# Substitutions in a minibinder against an Enterococcus DUF4352 protein

The target was a DUF4352 domain-containing protein from Enterococcus.

Target sequence: MNQDNSKYKINEVGAEPGQVITIGPFELILEEIKTSYDAYDEEFSINKLYTPIVFSVKNISDETIDLSKDQTFAFYEEVKDFNNLVLSQIEGILKPGESIRLQVTADIVSDDSDPYYPSYQLGDSFSLFLSPIFSVQGGDPIEGYSVYRYNIKNDSPM

Starting binder: LKVMSLEEAIELFSKLNSAEREVATFAARFRRVADHLIKKSKDEKRAIEVYDEFAEDAAKLAEEGKLNLDVIKELAKEYQKKLEELVNQQ

This is the structural model for those sequences.
Amino acid sequence: MNQDNSKYKINEVGAEPGQVITIGPFELILEEIKTSYDAYDEEFSINKLYTPIVFSVKNISDETIDLSKDQTFAFYEEVKDFNNLVLSQIEGILKPGESIRLQVTADIVSDDSDPYYPSYQLGDSFSLFLSPIFSVQGGDPIEGYSVYRYNIKNDSPM
Amino acid sequence: LKVMSLEEAIELFSKLNSAEREVATFAARFRRVADHLIKKSKDEKRAIEVYDEFAEDAAKLAEEGKLNLDVIKELAKEYQKKLEELVNQQ
């Protein structure tokens, strides 16, 4: 057993844009990885590289779902072994069969320590994970649940 | 600084409500900024101590039920300024 045998156990599964991923009452599809861009982050007063990523989220259940109350999935970002919850709050009411477009914007601090490589944002990469959210209230750990890994490479146009 | 595994992150964030996740997400983004400034600091040990003080202050506020998004943002601004001073020292 791994070092976390008292915790959730995950099966990491590779995922690709366009692939339908089912998590609970939702189907999610990564529709677009937009071109990465550098911008000043006013919150932290620091330059960052942003990569916008667009998912479609479809309610495949027969019930109307309020995402602000019934969110069952989350996005995590791994950059240099640091994991971060990327999208913590979603709003919307989805009737059965309805879809929304959901933008998740990943960010990393620009590497300004090497002045010869500011133009080498190509090839920077990170993992975006799409995971179920599990409530611990009244719930047991779920063995072997799937977490979907998208490998995102930062690209510049041209 | 400690690195959280994917399993640990999922477990932690699954236990939080929406408002708590928003605070935790901000804290994690600040941690990334702090790691960057620590790497640039001329006194890495002191820079780590500064970040640890932020983490301790945030944890105390959380235990007292006083930590929300506005509070952690203001706390992070204070500590980021301290980290930036360590980057710029001669």

All structures and binding outcomes described here were computed, not measured.

## L6S/R32F

L6S/R32F was evaluated against the starting template, and the prediction was strongly unfavorable. Binder L6, in helix 1, had rested against target I10, Y76 and F129, whereas serine hydrogen-bonded to target N84. In helix 2, R32F traded a salt bridge to target E77 and a hydrogen bond to the D107 backbone for more hydrophobic contact. The binder also shifted, and either substitution could have been responsible.

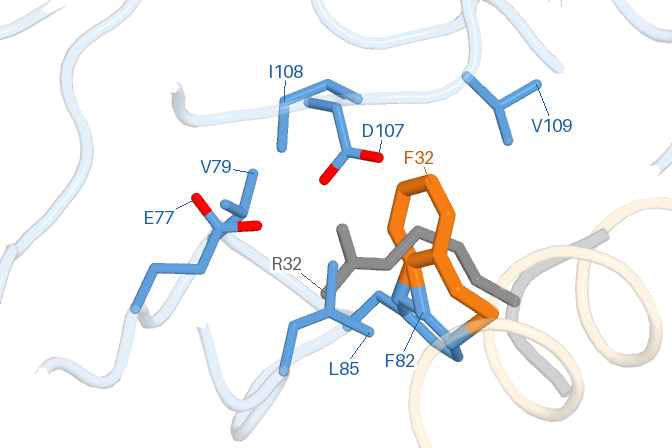
R32F near target E77, F82 and D107, with the old side chain gray, the new one orange and target residues blue. In every panel, a dashed line is a polar contact in that particular model; the discussion ignores those that don't recur across predictions.

## L6Q

Binding-wise, the L6Q mutant was predicted to be impaired. Glutamine still reached target F129 but let go of I10 and Y76, and binder R29 lost its salt bridge to target D107. A polar amide probably made a poor substitute for leucine on this hydrophobic patch.

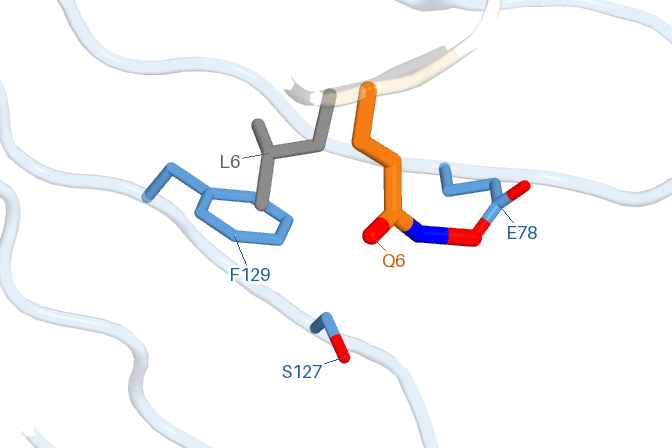
L6Q near target E78, S127 and F129, with the old binder overlaid on the new pose.

## K39N

With K39N, the binder was expected to bind more tightly, and this mutant became the template. The helix 2 lysine had made no lasting contact, while asparagine grazed target Y116 and Y117. A shorter, neutral side chain may have suited that aromatic edge, though such light contact hardly explained the gain.

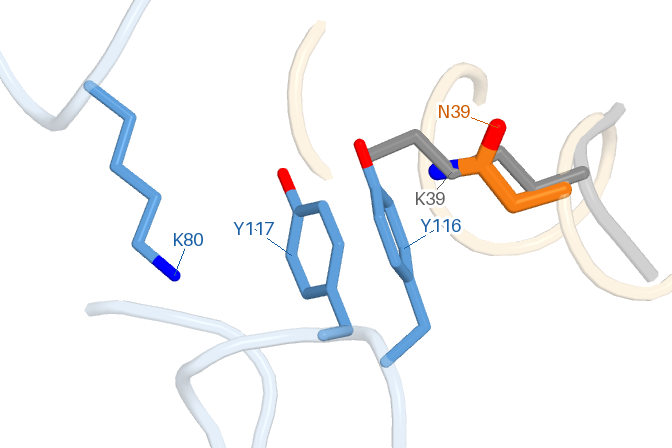
K39N beside target K80, Y116 and Y117.

## E7Q

In the E7Q mutant, modelled recognition of the target was about the same, so the template kept E7. Glutamine preserved this helix 1 position's contact with target I10 and added a hydrogen bond to the Y8 backbone. That bond may merely have replaced one to water.

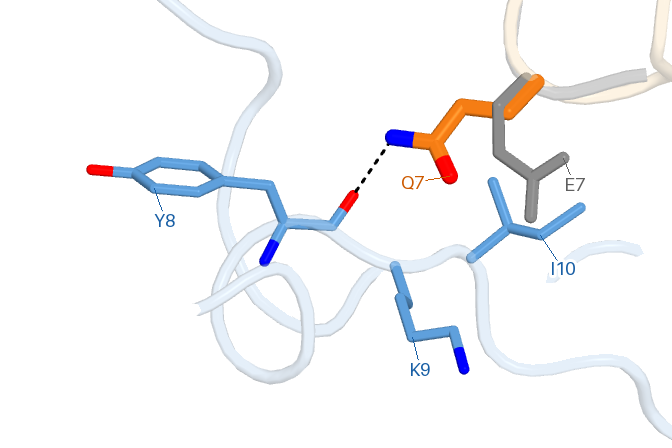
E7Q alongside target Y8, K9 and I10.

## T25I

The computed call on T25I was unfavorable. Binder T25, in helix 2, had brushed target V86, L87 and S88, and isoleucine only skimmed L87 and Q89. The binder moved, separating its F13 from target Y76 and its R32 from target E77. In this setting, the extra hydrophobic bulk apparently found no snug fit.

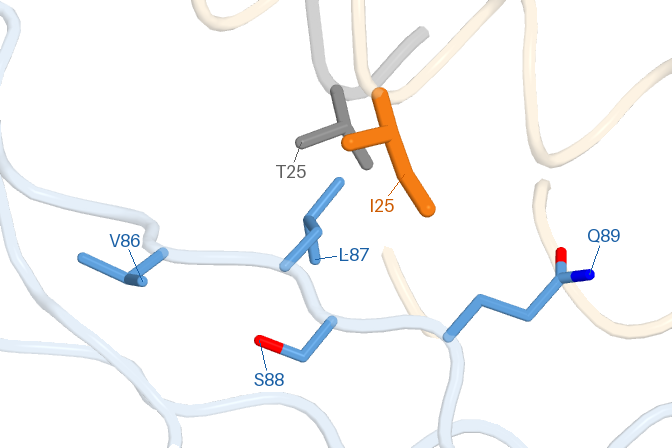
T25I by the target loop of V86, L87, S88 and Q89.

## R31Y/H36L

Predicted binding was impaired for R31Y/H36L, both in helix 2. Binder Y31 settled against target F82, where arginine had only grazed N83. However, binder H36 had contacted target V109 and hydrogen-bonded to D111 and D114, and leucine retained just a faint touch on V109. Losing those bonds was a plausible cause, although neither substitution was tried alone.

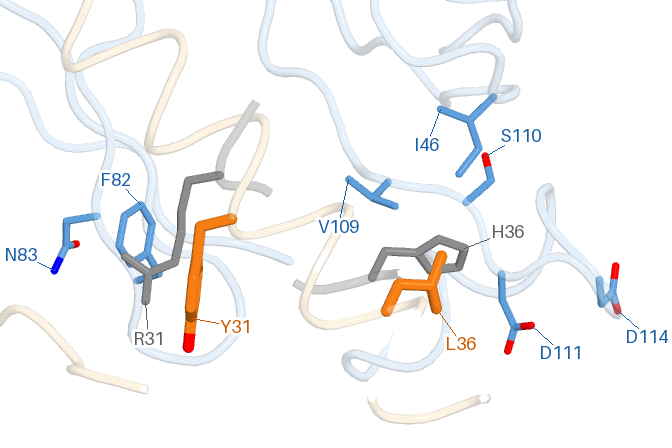
R31Y and H36L with target F82, N83, V109, D111 and D114.

## E11Q/V33T

With E11Q/V33T, the binder was expected to bind less tightly. Binder position 11, in helix 1, lay against target Y8 either way. In helix 2, binder V33 had touched both target F44 and I46, but threonine kept only F44. This pointed tentatively to the cost of putting a hydroxyl in place of a methyl at a hydrophobic site.

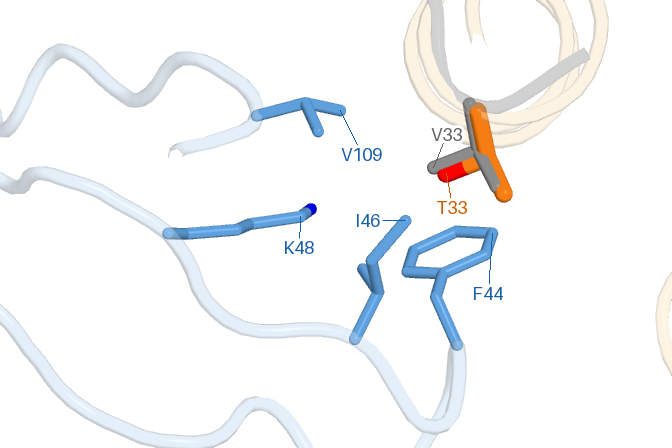
V33T facing target F44, I46 and V109.

## T25I/R32K

In the T25I/R32K mutant, predicted recognition was better, and both substitutions joined K39N in the template. Binder I25 now packed against target L85 and V86, where threonine had made only glancing contact. Binder K32 kept arginine's salt bridge to target E77 and hydrogen bond to the D107 backbone, exchanged V79 contact for F82, and added a salt bridge to D107.

Since T25I alone had been unfavorable, the shorter lysine may have let helix 2 sit so that isoleucine could pack. R32K was not tried alone, so whether it needed I25 remained open.

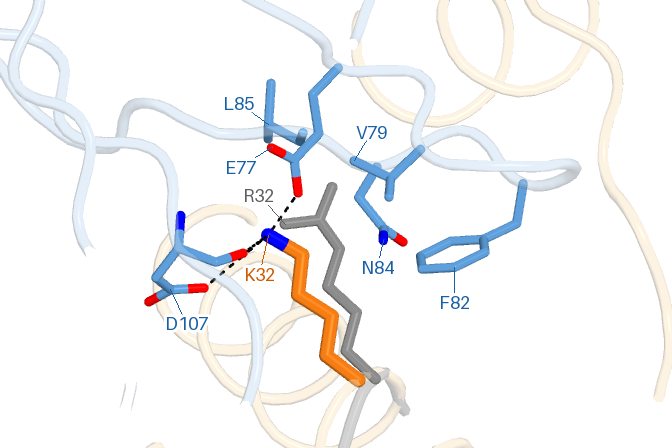
R32K among target E77, V79, F82 and D107.

## R29Y/K40I

Evaluated against the new template, R29Y/K40I drew a strongly unfavorable prediction. These helix 2 residues had formed salt bridges, R29 with target D41 and K40 with target D111. Tyrosine instead lay against target F44 and D107, and isoleucine against D114. Neutral packing apparently could not replace charge pairing on this acidic surface, though the two losses could not be separated.

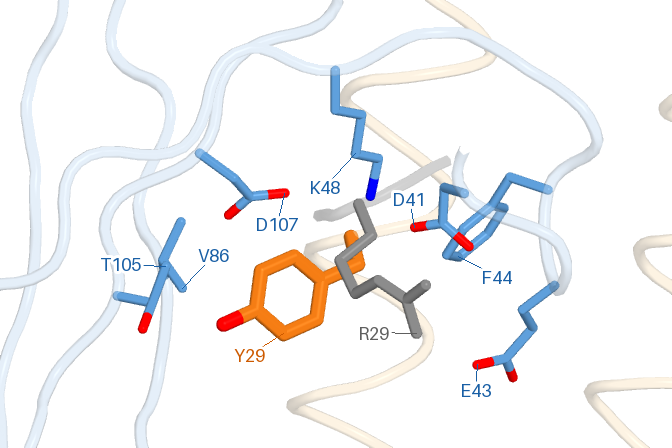
R29Y surrounded by target D41, F44, K48 and D107.

## L6R

As for binding, the L6R mutant was computed to be impaired. Arginine kept leucine's contacts with target Y76 and F129 and even formed a salt bridge with E12. The penalty for partly burying a charge beside those rings may have outweighed the new bond.

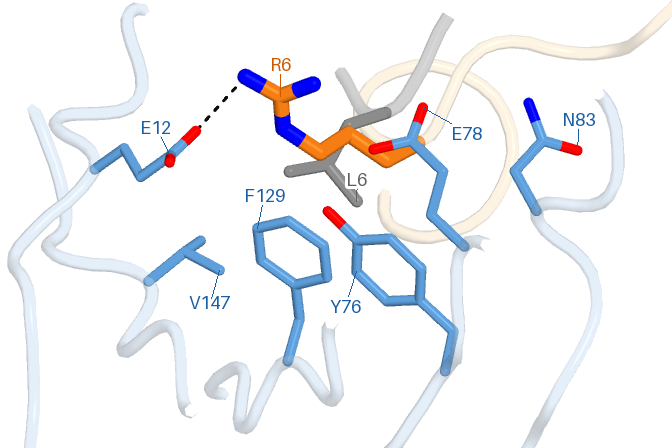
L6R with target E12, Y76 and F129.

## I10A

With I10A, the binder was expected to bind far less tightly. Its helix 1 isoleucine had nestled among target Y76, S131, F134 and V147, of which alanine reached only F134. The pose changed, and binder K32 lost its salt bridge to target E77. The isoleucine's bulk probably helped seat the whole binder.

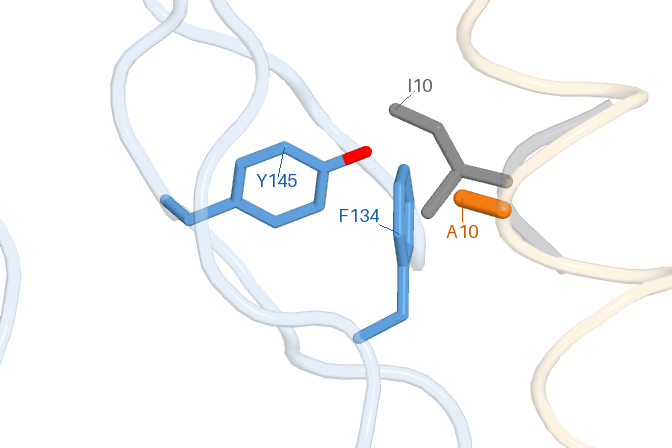
I10A near target F134 and Y145, with the old binder overlaid on the new pose.

## L6E/V33L

In the L6E/V33L mutant, modelled recognition was much poorer. Binder L33 retained valine's partners, target F44 and I46, but binder E6 lost target F129 and scarcely reached Y76. The binder shifted, pulling its own I10 and F13 off target Y76. Glutamate was the likelier culprit given the earlier position 6 results, but V33L could have contributed.

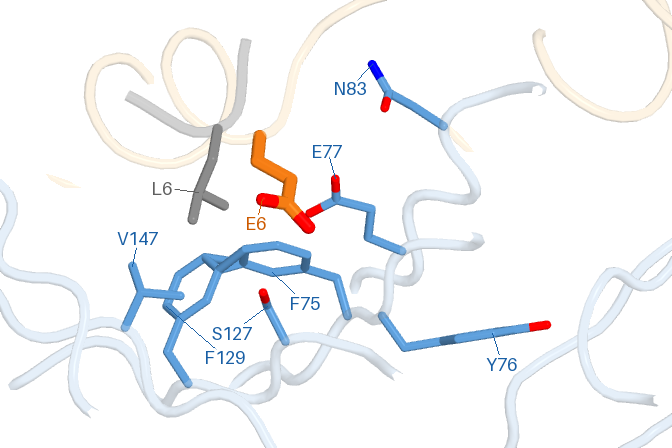
L6E next to target Y76, E77 and F129.

## E7F/V33F

The predicted verdict on E7F/V33F was strongly unfavorable. Both phenylalanines kept the previous partners: target I10 for position 7, and target F44 and I46 for position 33. Elsewhere, binder I25 left target V86 and binder N39 gained a hydrogen bond to target D114. Crowding was possible, but the contacts did not explain so large a drop.

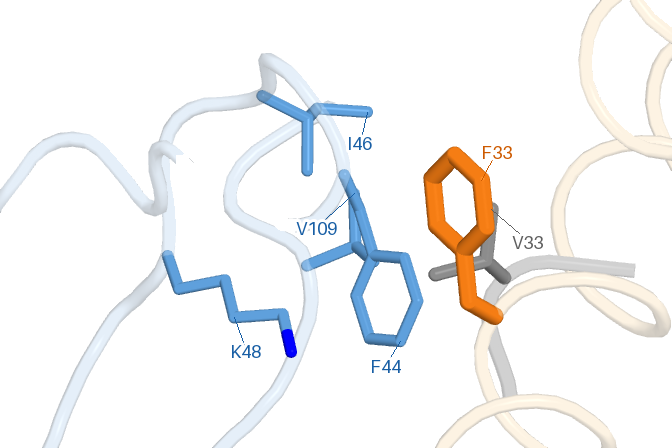
V33F against target F44, I46 and V109.

## K73M

Binding-wise, K73M came out impaired in the prediction. Binder K73 had reached from helix 4 to form a salt bridge with target E43, which neutral methionine only brushed. The binder moved, and its I10 and F13 lost target Y76, suggesting that the charge pair helped hold its orientation.

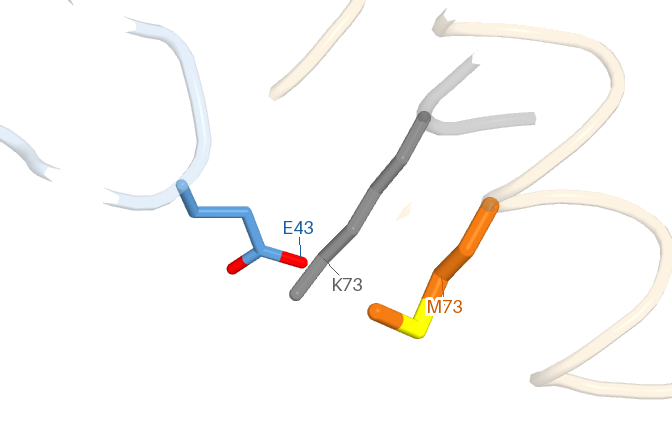
K73M opposite target E43.

## K40R

With K40R, the binder was expected to bind about as tightly, and the template kept lysine. Arginine preserved the salt bridge to target D111 and added contact with Y117. Either positive side chain seemed adequate here.

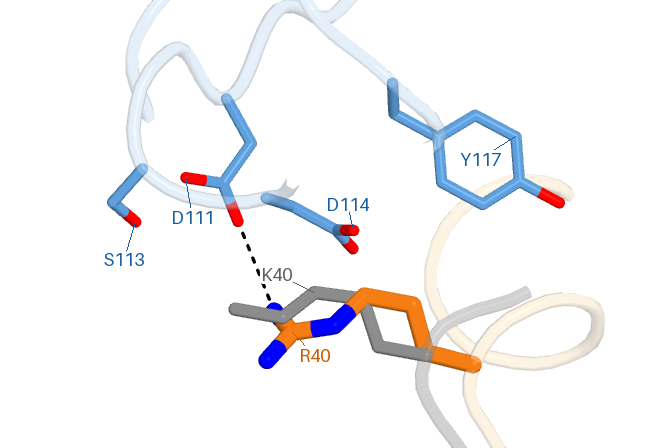
K40R near target D111, D114 and Y117.

## M4A/V33Y

In the M4A/V33Y mutant, predicted recognition was far poorer. Binder position 4, in a loop, kept its backbone hydrogen bond to target N83. Binder Y33 still touched target F44 and I46 and added a hydrogen bond to the F44 backbone, but binder H36 lost its packing against target D111 and its hold on D114. The large ring may have displaced the histidine one helical turn away, although M4A could not be excluded as a cause.

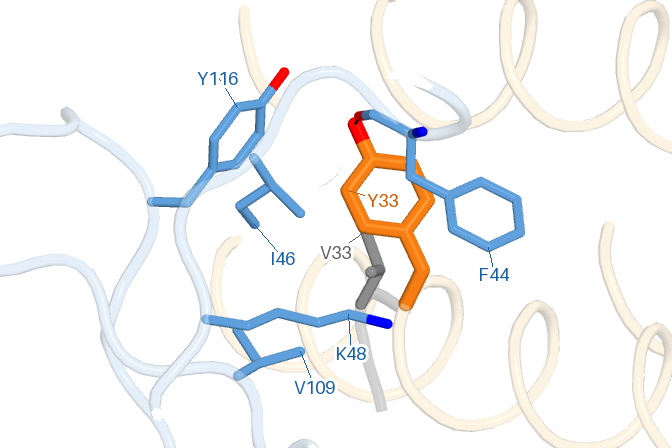
V33Y amid target F44, I46, V109 and Y116.

## K39N/T25I/R32K and what the target wants

The best design overall carried K39N/T25I/R32K. It was predicted to bind better than the starting binder, and its interface was modelled with confidence.

Final binder: LKVMSLEEAIELFSKLNSAEREVAIFAARFRKVADHLINKSKDEKRAIEVYDEFAEDAAKLAEEGKLNLDVIKELAKEYQKKLEELVNQQ

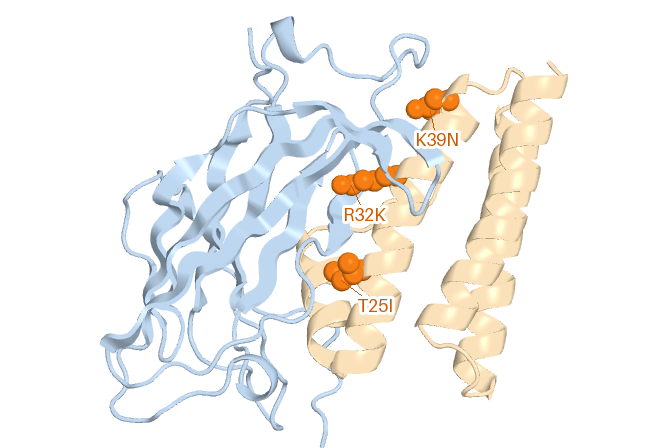
The whole final complex, with the target pale blue, the binder pale orange and the substituted side chains I25, K32 and N39 as orange spheres.

In helix 1, the predictions favored hydrophobic side chains around target Y76, supplied by binder L6, I10 and F13. In helix 2, they favored a compact valine at position 33 against target F44 and I46, asparagine over lysine at 39, and isoleucine at 25 when accompanied by K32.

Around these patches, the preferred design met the target's acids with positive charges or hydrogen-bond donors: binder R29 with target D41, K32 with target E77 and D107, H36 with target D111 and D114, lysine or arginine at 40 with target D111, and K73 with target E43.

The predictions argued against a polar or charged residue at binder position 6, a small one at 10, and loss of the charge at 73. On the weaker evidence of double mutants, they also favored avoiding larger or more polar side chains at 33 and hydrophobic or aromatic replacements at 29, 32, 36 and 40.